Substitutions in a minibinder against an Inhella STAS/SEC14 domain protein

The target is a STAS/SEC14 domain-containing protein from Inhella.

Target sequence: MRAEINPFQSARFPAHGEVQIDWVGRMLCIRARGPFNAEFMLRATQALASIRTGRPADGLYLEWVHWMDSMLMPPEAWDRLALSVQRFVDADLHGRLNLVIAAPDVEARWLMLPRLQALWGQSRPVEVFDDLESAQRRAEAVLAAWPPLPA

Starting binder: SPLLRAAQRLYARPFRRGSLTQTDMLKFRTIVYYMHETADDIEAARRAGGADEPEQLAALRDRKRRLDALMRRFMARIAQ

The predicted pose of the binder on its target:
């Protein structure tokens, strides 16, 4: 008897995950709600590539990354994210600081956050926050020390 | 592990279309992947045997414990 079909390997899934991406001055605001699959991550990294063309002309910006509900992503989704991050690092077009927000009860935070810290930390400082208020105070302090956007 | 075998038997059966969402299937596959990865990492740390082995194993066993708990909560939810 030879029976063992992993249903995930043979099935196509629609995109799963939600993301909102906006510029607020020198802050690239990414708000993500998981879990995420590879189909979604392809779309998300394409949207990120498009919106990064609007980055400040002097290249000085921070990334605000807020995770909600779940941070779970399988390896094929992770690989797309990691390649996207490396592409912008290689071109020297990446953000110069990551402020990462995830409440303690976000599913799989404890699993995924160290991987994200390692991924981003190769090219920029990464600071982690349990709540929006503390992250907002830090963002304000950082942006106050940075030059204003050119007119 | 007994938890992994139980989870695999659930998915070896014919599809239970009314009991699983596509989000649930995504979560299951993802948790199983990391359970396997963690088991592999534990074995690799034991084989390497470096000065940091006790700290590495403690962290990996904590990850395994948390993944087991996550899988148990997932399985309890879908069994309803």
């Amino acid at each position: 008897m030879r029976a063992e079909i992993n249903p995930f390997q043979s099935a196509r899934f629609p995109a799963h995950g939600e993301v909102q991406i906006d510029w607020v001055g020198r802050m690239l605001c990414i708000r993500a709600r998981g879990p995420f699959n590879a189909e979604f991550m392809l779309r998300a990294t394409q949207a990120l590539a498009s919106i990064r063309t609007g980055r400040p002309a002097d290249g000085l910006y921070l990334e605000w990354v807020h995770w909600m509900d779940s941070m779970l992503m399988p390896p094929e989704a992770w690989d797309r994210l990691a390649l996207s991050v490396q592409r912008f690092v290689d071109a020297d077009l990446h953000g110069r600081l990551n402020l990462v927000i995830a409440a303690p009860d976000v599913e799989a935070r404890w699993l995924m956050l160290p991987r994200l810290q390692a991924l981003w930390g190769q090219s920029r400082p990464v600071e982690v926050f349990d709540d929006l208020e503390s992250a907002q105070r830090r963002a304000e302090a950082v942006l106050a020390a940075w030059p204003p956007l050119p007119a | 592990s007994p938890l992994l075998r139980a989870a695999q038997r659930l998915y070896a059966r014919p599809f239970r279309r009314g009991s699983l969402t596509q989000t649930d299937m995504l979560k299951f596959r993802t948790i199983v992947y990391y359970m396997h990865e963690t088991a592999d990492d534990i074995e690799a740390a034991r084989r390497a045997g470096g000065a940091d082995e006790p700290e590495q194993l403690a962290a990996l066993r904590d990850r395994k414990r948390r993944l087991d708990a996550l899988m148990r909560r997932f399985m309890a939810r879908i069994a309803q």

Every structure here, and every gain, loss or lack of change, is a computational estimate rather than a measurement.

The first step is Q22Y, in binder helix 2, where the glutamine rests against target P14. Predicted affinity increases. The tyrosine keeps P14, adds target F13 and H16, and hydrogen-bonds to N37, so a ring with a polar tip seems to suit these loops. This design becomes the parent.

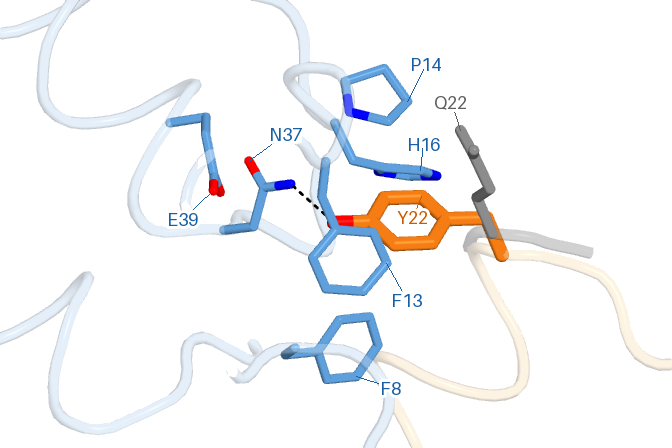
Q22Y near target F13, P14, H16 and N37, with the old side chain gray, the new one orange and target residues blue. Dashes in these pictures mark polar contacts in a single prediction; the text counts only contacts that most of the models share.

Next come Q8W, T23W, K27M and R66I. Binder Q8 has no steady contact, T23 hydrogen-bonds to target H16, K27 forms a salt bridge with target E107, and R66 lies against target W110. The variant ranks worse. The pose shifts and both polar interactions disappear, a plausible cost, though no single substitution can be blamed.

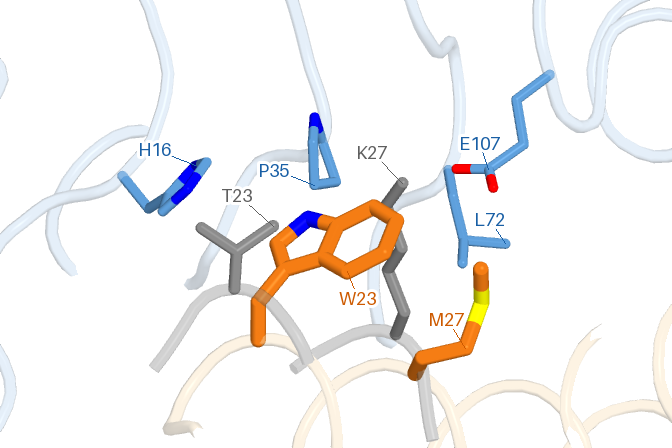
T23W and K27M with target H16, P35, L72 and E107.

R29Y replaces a helix 2 arginine that touches target F8. The ranking is about the same. The tyrosine meets target P7, F8 and P74 and hydrogen-bonds to E76, but the binder moves and its M25 leaves target P7, perhaps offsetting the gain.

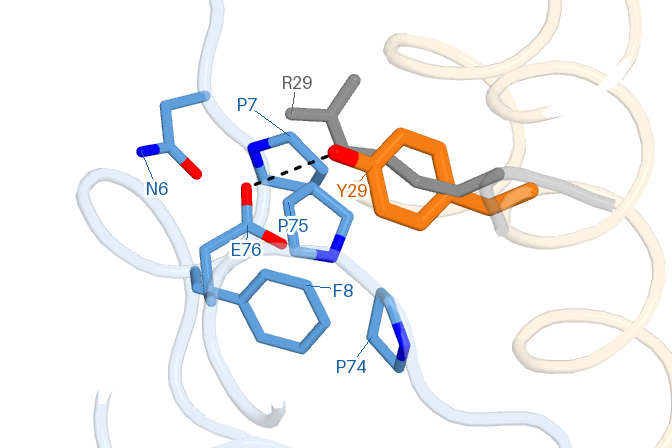
R29Y with target P7, F8, P74 and E76.

A12K, L26Y, E37H and R66K go in together. Binder L26 nestles among target F8, H16, P35, F36, N37 and P74, E37 pairs with target R115, R66 touches target W110, and A12 has no steady partner. The set is computed to be unfavorable. Y26 reaches only target F13, H16 and N37, suggesting it is too large for the leucine's place, and H37 loses the salt bridge.

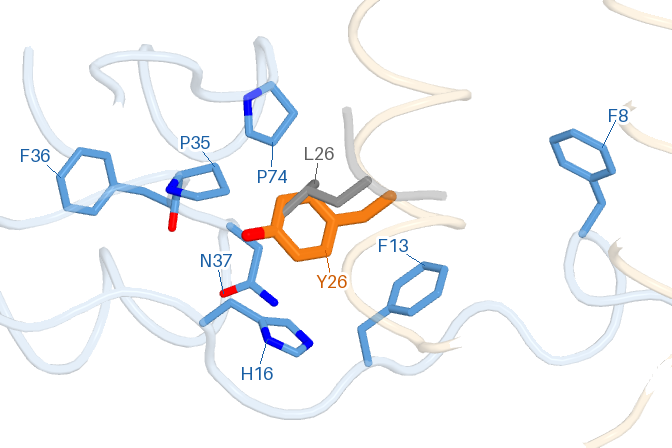
L26Y among target F13, H16, P35, F36, N37 and P74.

The next step combines Y22F, R29K, Y34L and E37Y. In the parent, Y22 bonds to target N37, R29 touches target F8 and E37 pairs with target R115, while Y34 hydrogen-bonds to the target's M73 backbone and leans on its L111, M112 and R115. Predicted affinity decreases sharply. Both hydrogen bonds and the salt bridge go, and L34 retains only target L111. These polar anchors probably help hold helix 2 in register.

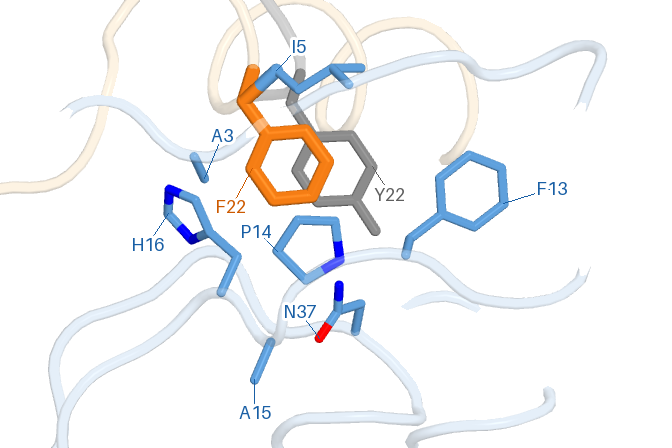
Y22F with target F13, P14, H16 and N37.

Y11E, M25Q, Y34N and E37A change the same partners of target R115, along with binder Y11, which grazes target I5, and M25, which covers target P7 and F8. This ranks worse. In a shifted pose, E11 gains a salt bridge to target R31 and hydrogen bonds to W64 and H66. That apparently cannot make up for Q25 and A37 losing contact and N34 holding only a hydrogen bond to target R115.

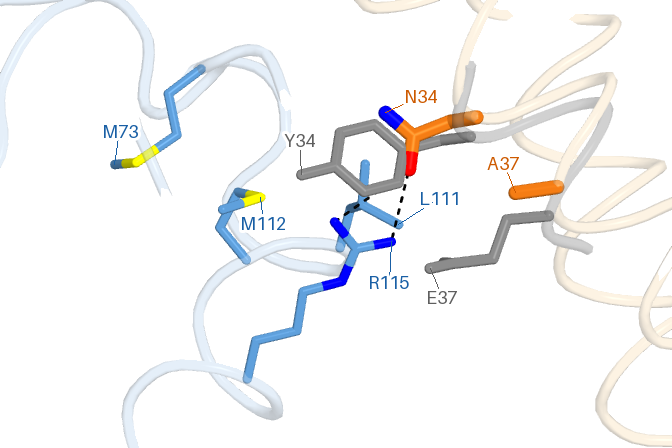
Y34N and E37A with target M73, L111, M112 and R115.

T30S removes a methyl group from a helix 2 residue touching target L72 and M73. It is computed to be unfavorable. Serine keeps only L72, and binder L70 loses target E107, so the methyl probably supports local packing in this parent.

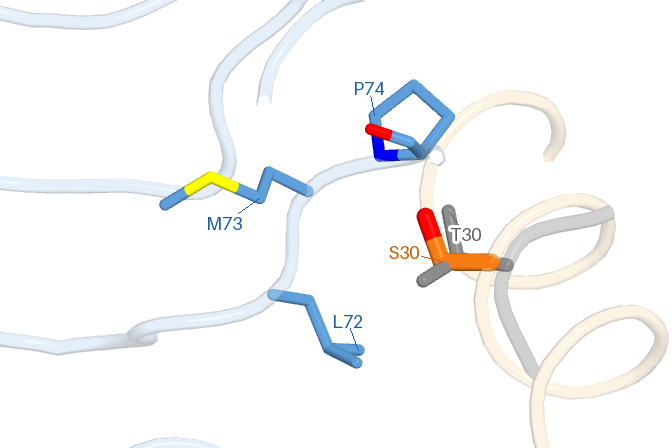
T30S beside target L72, M73 and P74.

L26A, F28S, R63E and R66Y alter the leucine among the target's loops, a phenylalanine without steady contact, and two helix 3 arginines on target W110. The design ranks far worse. Although E63 pairs with target R115 and Y66 bonds to the target's A108 backbone, A26 merely brushes target H16. Losing the leucine's packing is the likeliest cause.

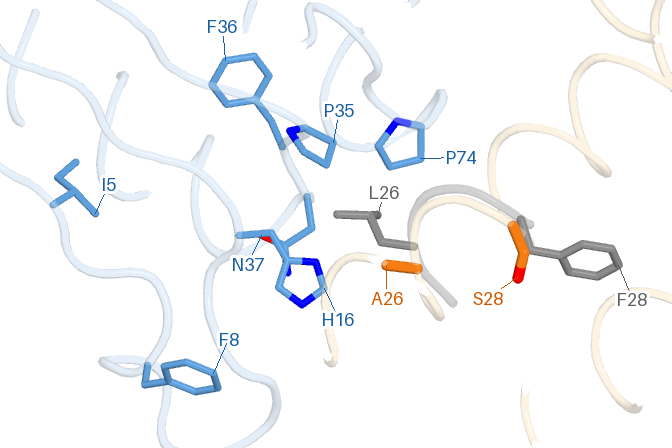
L26A and F28S with target H16, P35, F36, N37 and P74.

Y22E, F28Y, R29Y and Y34K follow, changing the tyrosines bonded to target N37 and M73, the unengaged F28, and the arginine on target F8. Predicted affinity decreases greatly. No reliable binding arrangement emerges, so it is only an inference that charges are poor replacements for those two rings.

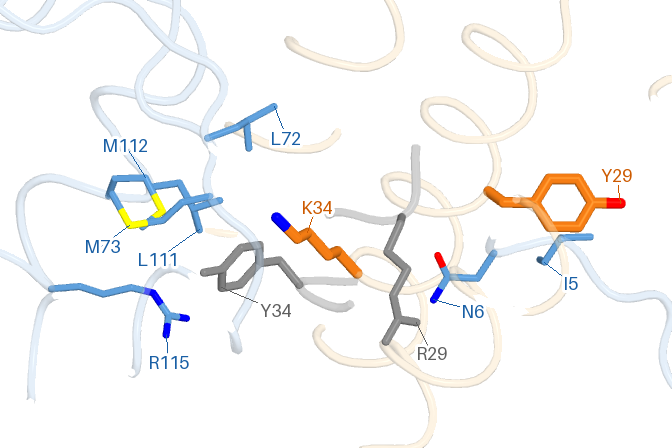
R29Y and Y34K, laid onto the parent's pose, near target M73, L111, M112 and R115.

Another step brings L26F, K27Q, R29I and L70M. Binder L26 sits among the target's loops, K27 and L70 both contact target E107, and R29 touches target F8. The result is computed to be strongly unfavorable. F26 loses target F8 and H16, Q27 gives up the salt bridge, and the pose moves. Added bulk and lost charge may both contribute.

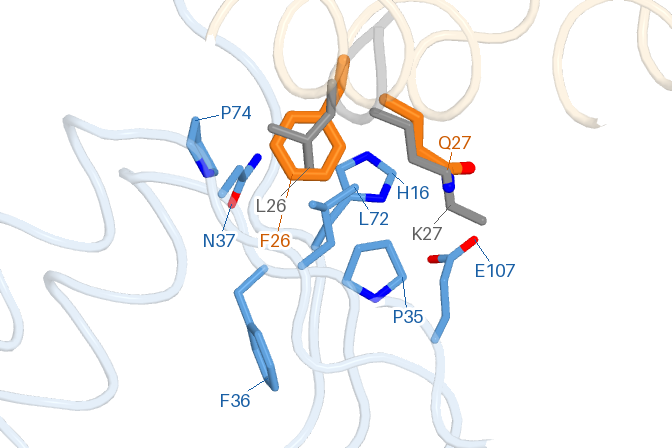
L26F and K27Q with target H16, P35, L72 and E107.

M25H replaces the helix 2 methionine lying on target P7 and F8. It ranks better and is carried forward with Q22Y. The histidine makes no steady target contact, and binder L26 loses target F36, so the contacts do not explain the gain.

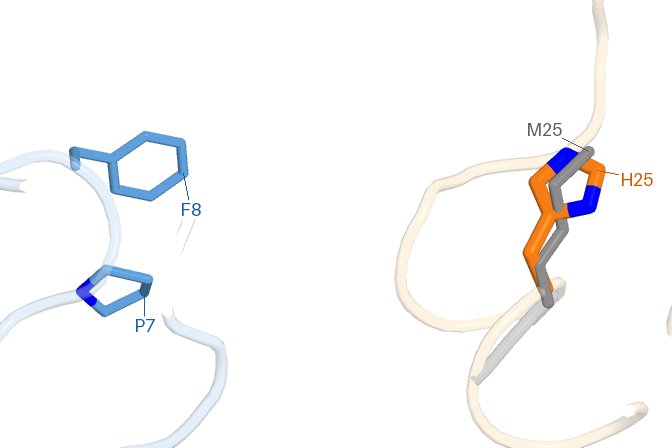
M25H near target P7 and F8.

R29L removes an arginine that, in this new parent, forms a salt bridge with target E76. A large decrease in predicted affinity follows. The leucine finds no lasting partner and the pose shifts. Since tyrosine was tolerated earlier, the position may favor a side chain able to bond to E76, charged or not.

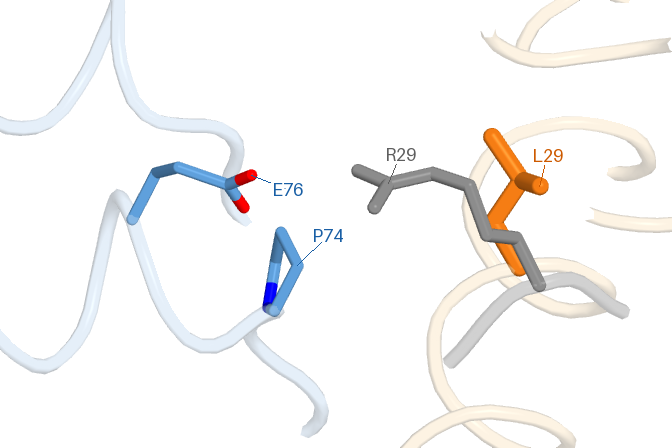
R29L with target P74 and E76.

L70F enlarges a helix 3 residue touching target E107. Predicted affinity is essentially unchanged. The ring also reaches target W110, apparently too little to matter alone, and the parent stays.

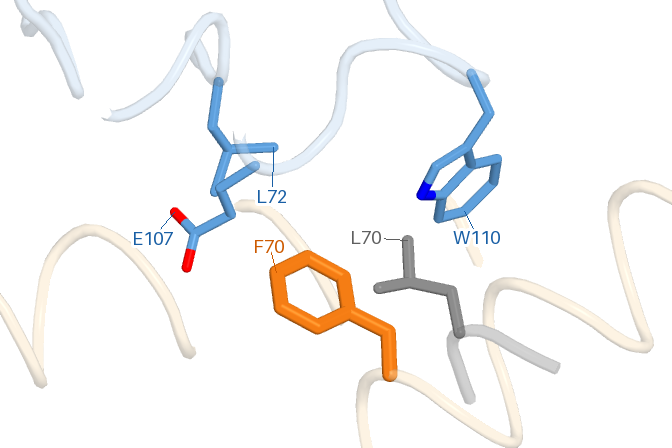
L70F with target L72, E107 and W110.

I31L, Y33A, R66G and L67E come together. Binder I31 skims target L72, Y33 rests on target P75, and R66 and L67 contact target W110. The variant ranks level with the parent and is not kept. A33 still touches target P75, E67 meets target W110 and L111, and binder F74 picks up target L72 and E107, possibly compensating for what G66 gives up.

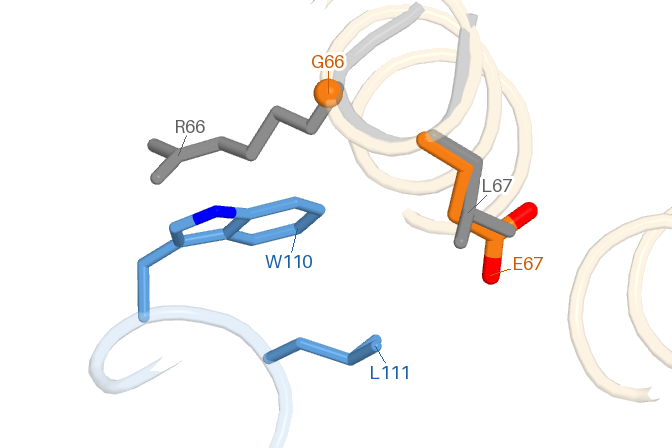
L67E and R66G by target W110 and L111, with the parent laid onto the new pose.

Then come A12S, R29Y, T30S and L70F. Binder A12 has no steady contact, R29 pairs with target E76, T30 touches target L72, M73 and P74, and L70 touches target E107. The combination is computed to be favorable and becomes the parent. In a shifted pose, Y29 lies along target P74, P75 and E76, hydrogen-bonding to the glutamate. S30 keeps target L72, F70 spreads over target L72, E107, A108 and W110, and S12 stays unengaged. Singly, on the parents then current, R29Y and L70F were neutral and T30S unfavorable, so the substitutions may cooperate, though their shares cannot be separated.

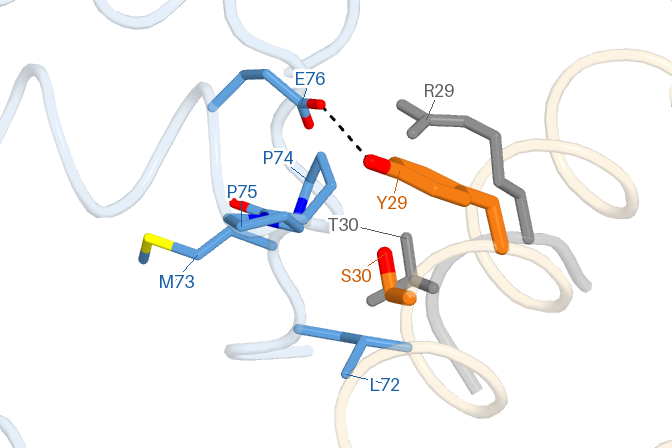
R29Y and T30S along target L72, M73, P74, P75 and E76.

L4S changes a helix 1 leucine with no steady target contact. It ranks worse. Serine has none either, yet the pose shifts and binder Y29 picks up target N6. The contacts offer no clear reason; the leucine may support the binder's own fold.

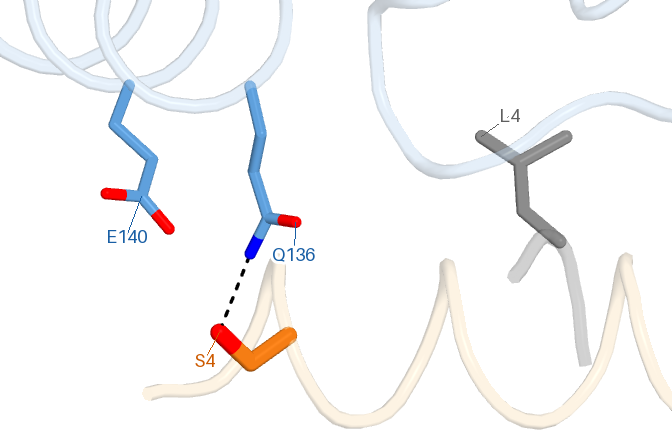
L4S with target Q136 and E140, the parent laid onto the new pose.

T23V, K27L, Y34I and E37R replace the polar partners of target H16, E107, the M73 backbone and R115, respectively. Predicted affinity decreases steeply, and the complex cannot be placed with confidence. The aliphatic side chains cannot make those bonds, and R37 would probably repel target R115.

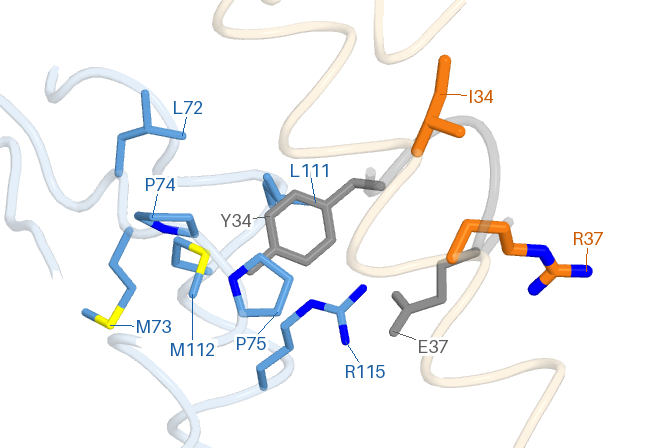
Y34I and E37R with target M73, L111, M112 and R115.

The best design overall carries A12S, Q22Y, M25H, R29Y, T30S and L70F. It ranks far better than the start, and its interface is predicted with confidence.

Final binder: SPLLRAAQRLYSRPFRRGSLTYTDHLKFYSIVYYMHETADDIEAARRAGGADEPEQLAALRDRKRRLDAFMRRFMARIAQ

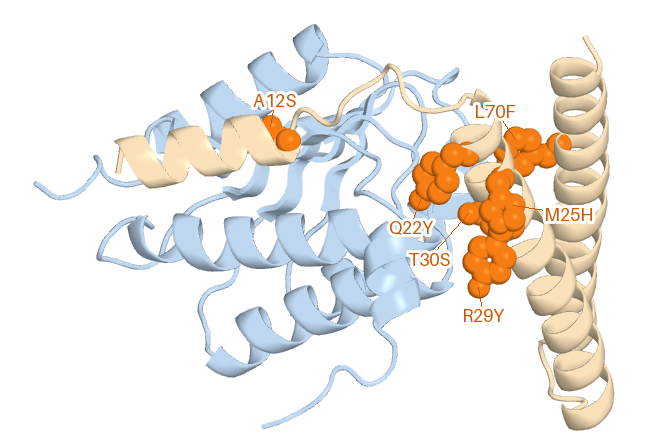
The final complex, with the target pale blue, the binder pale orange and side chains that differ from the start as orange spheres.

The predictions favor a binder whose helix 2 combines close packing with polar anchors. That means tyrosine at 22 for target F13, H16 and N37, and leucine at 26 among the target's loops. It also appears to mean threonine at 23 for target H16, lysine at 27 for target E107, tyrosine at 34 for the target's M73 backbone, and glutamate at 37 for target R115, although these, like L26, were changed only in groups. Histidine is preferred to methionine at 25, for unclear reasons. Position 29 does best with a side chain that can bond to target E76, and tyrosine there is favored in company with serine at 30 and, on helix 3, phenylalanine at 70 against target L72 and W110. Binder positions 31, 33, 66 and 67 look more tolerant.

The predictions argue against stripping out the polar anchors, shrinking or enlarging binder L26, placing an aliphatic residue at 29, or assuming that a residue without target contacts, such as binder L4, is free to change.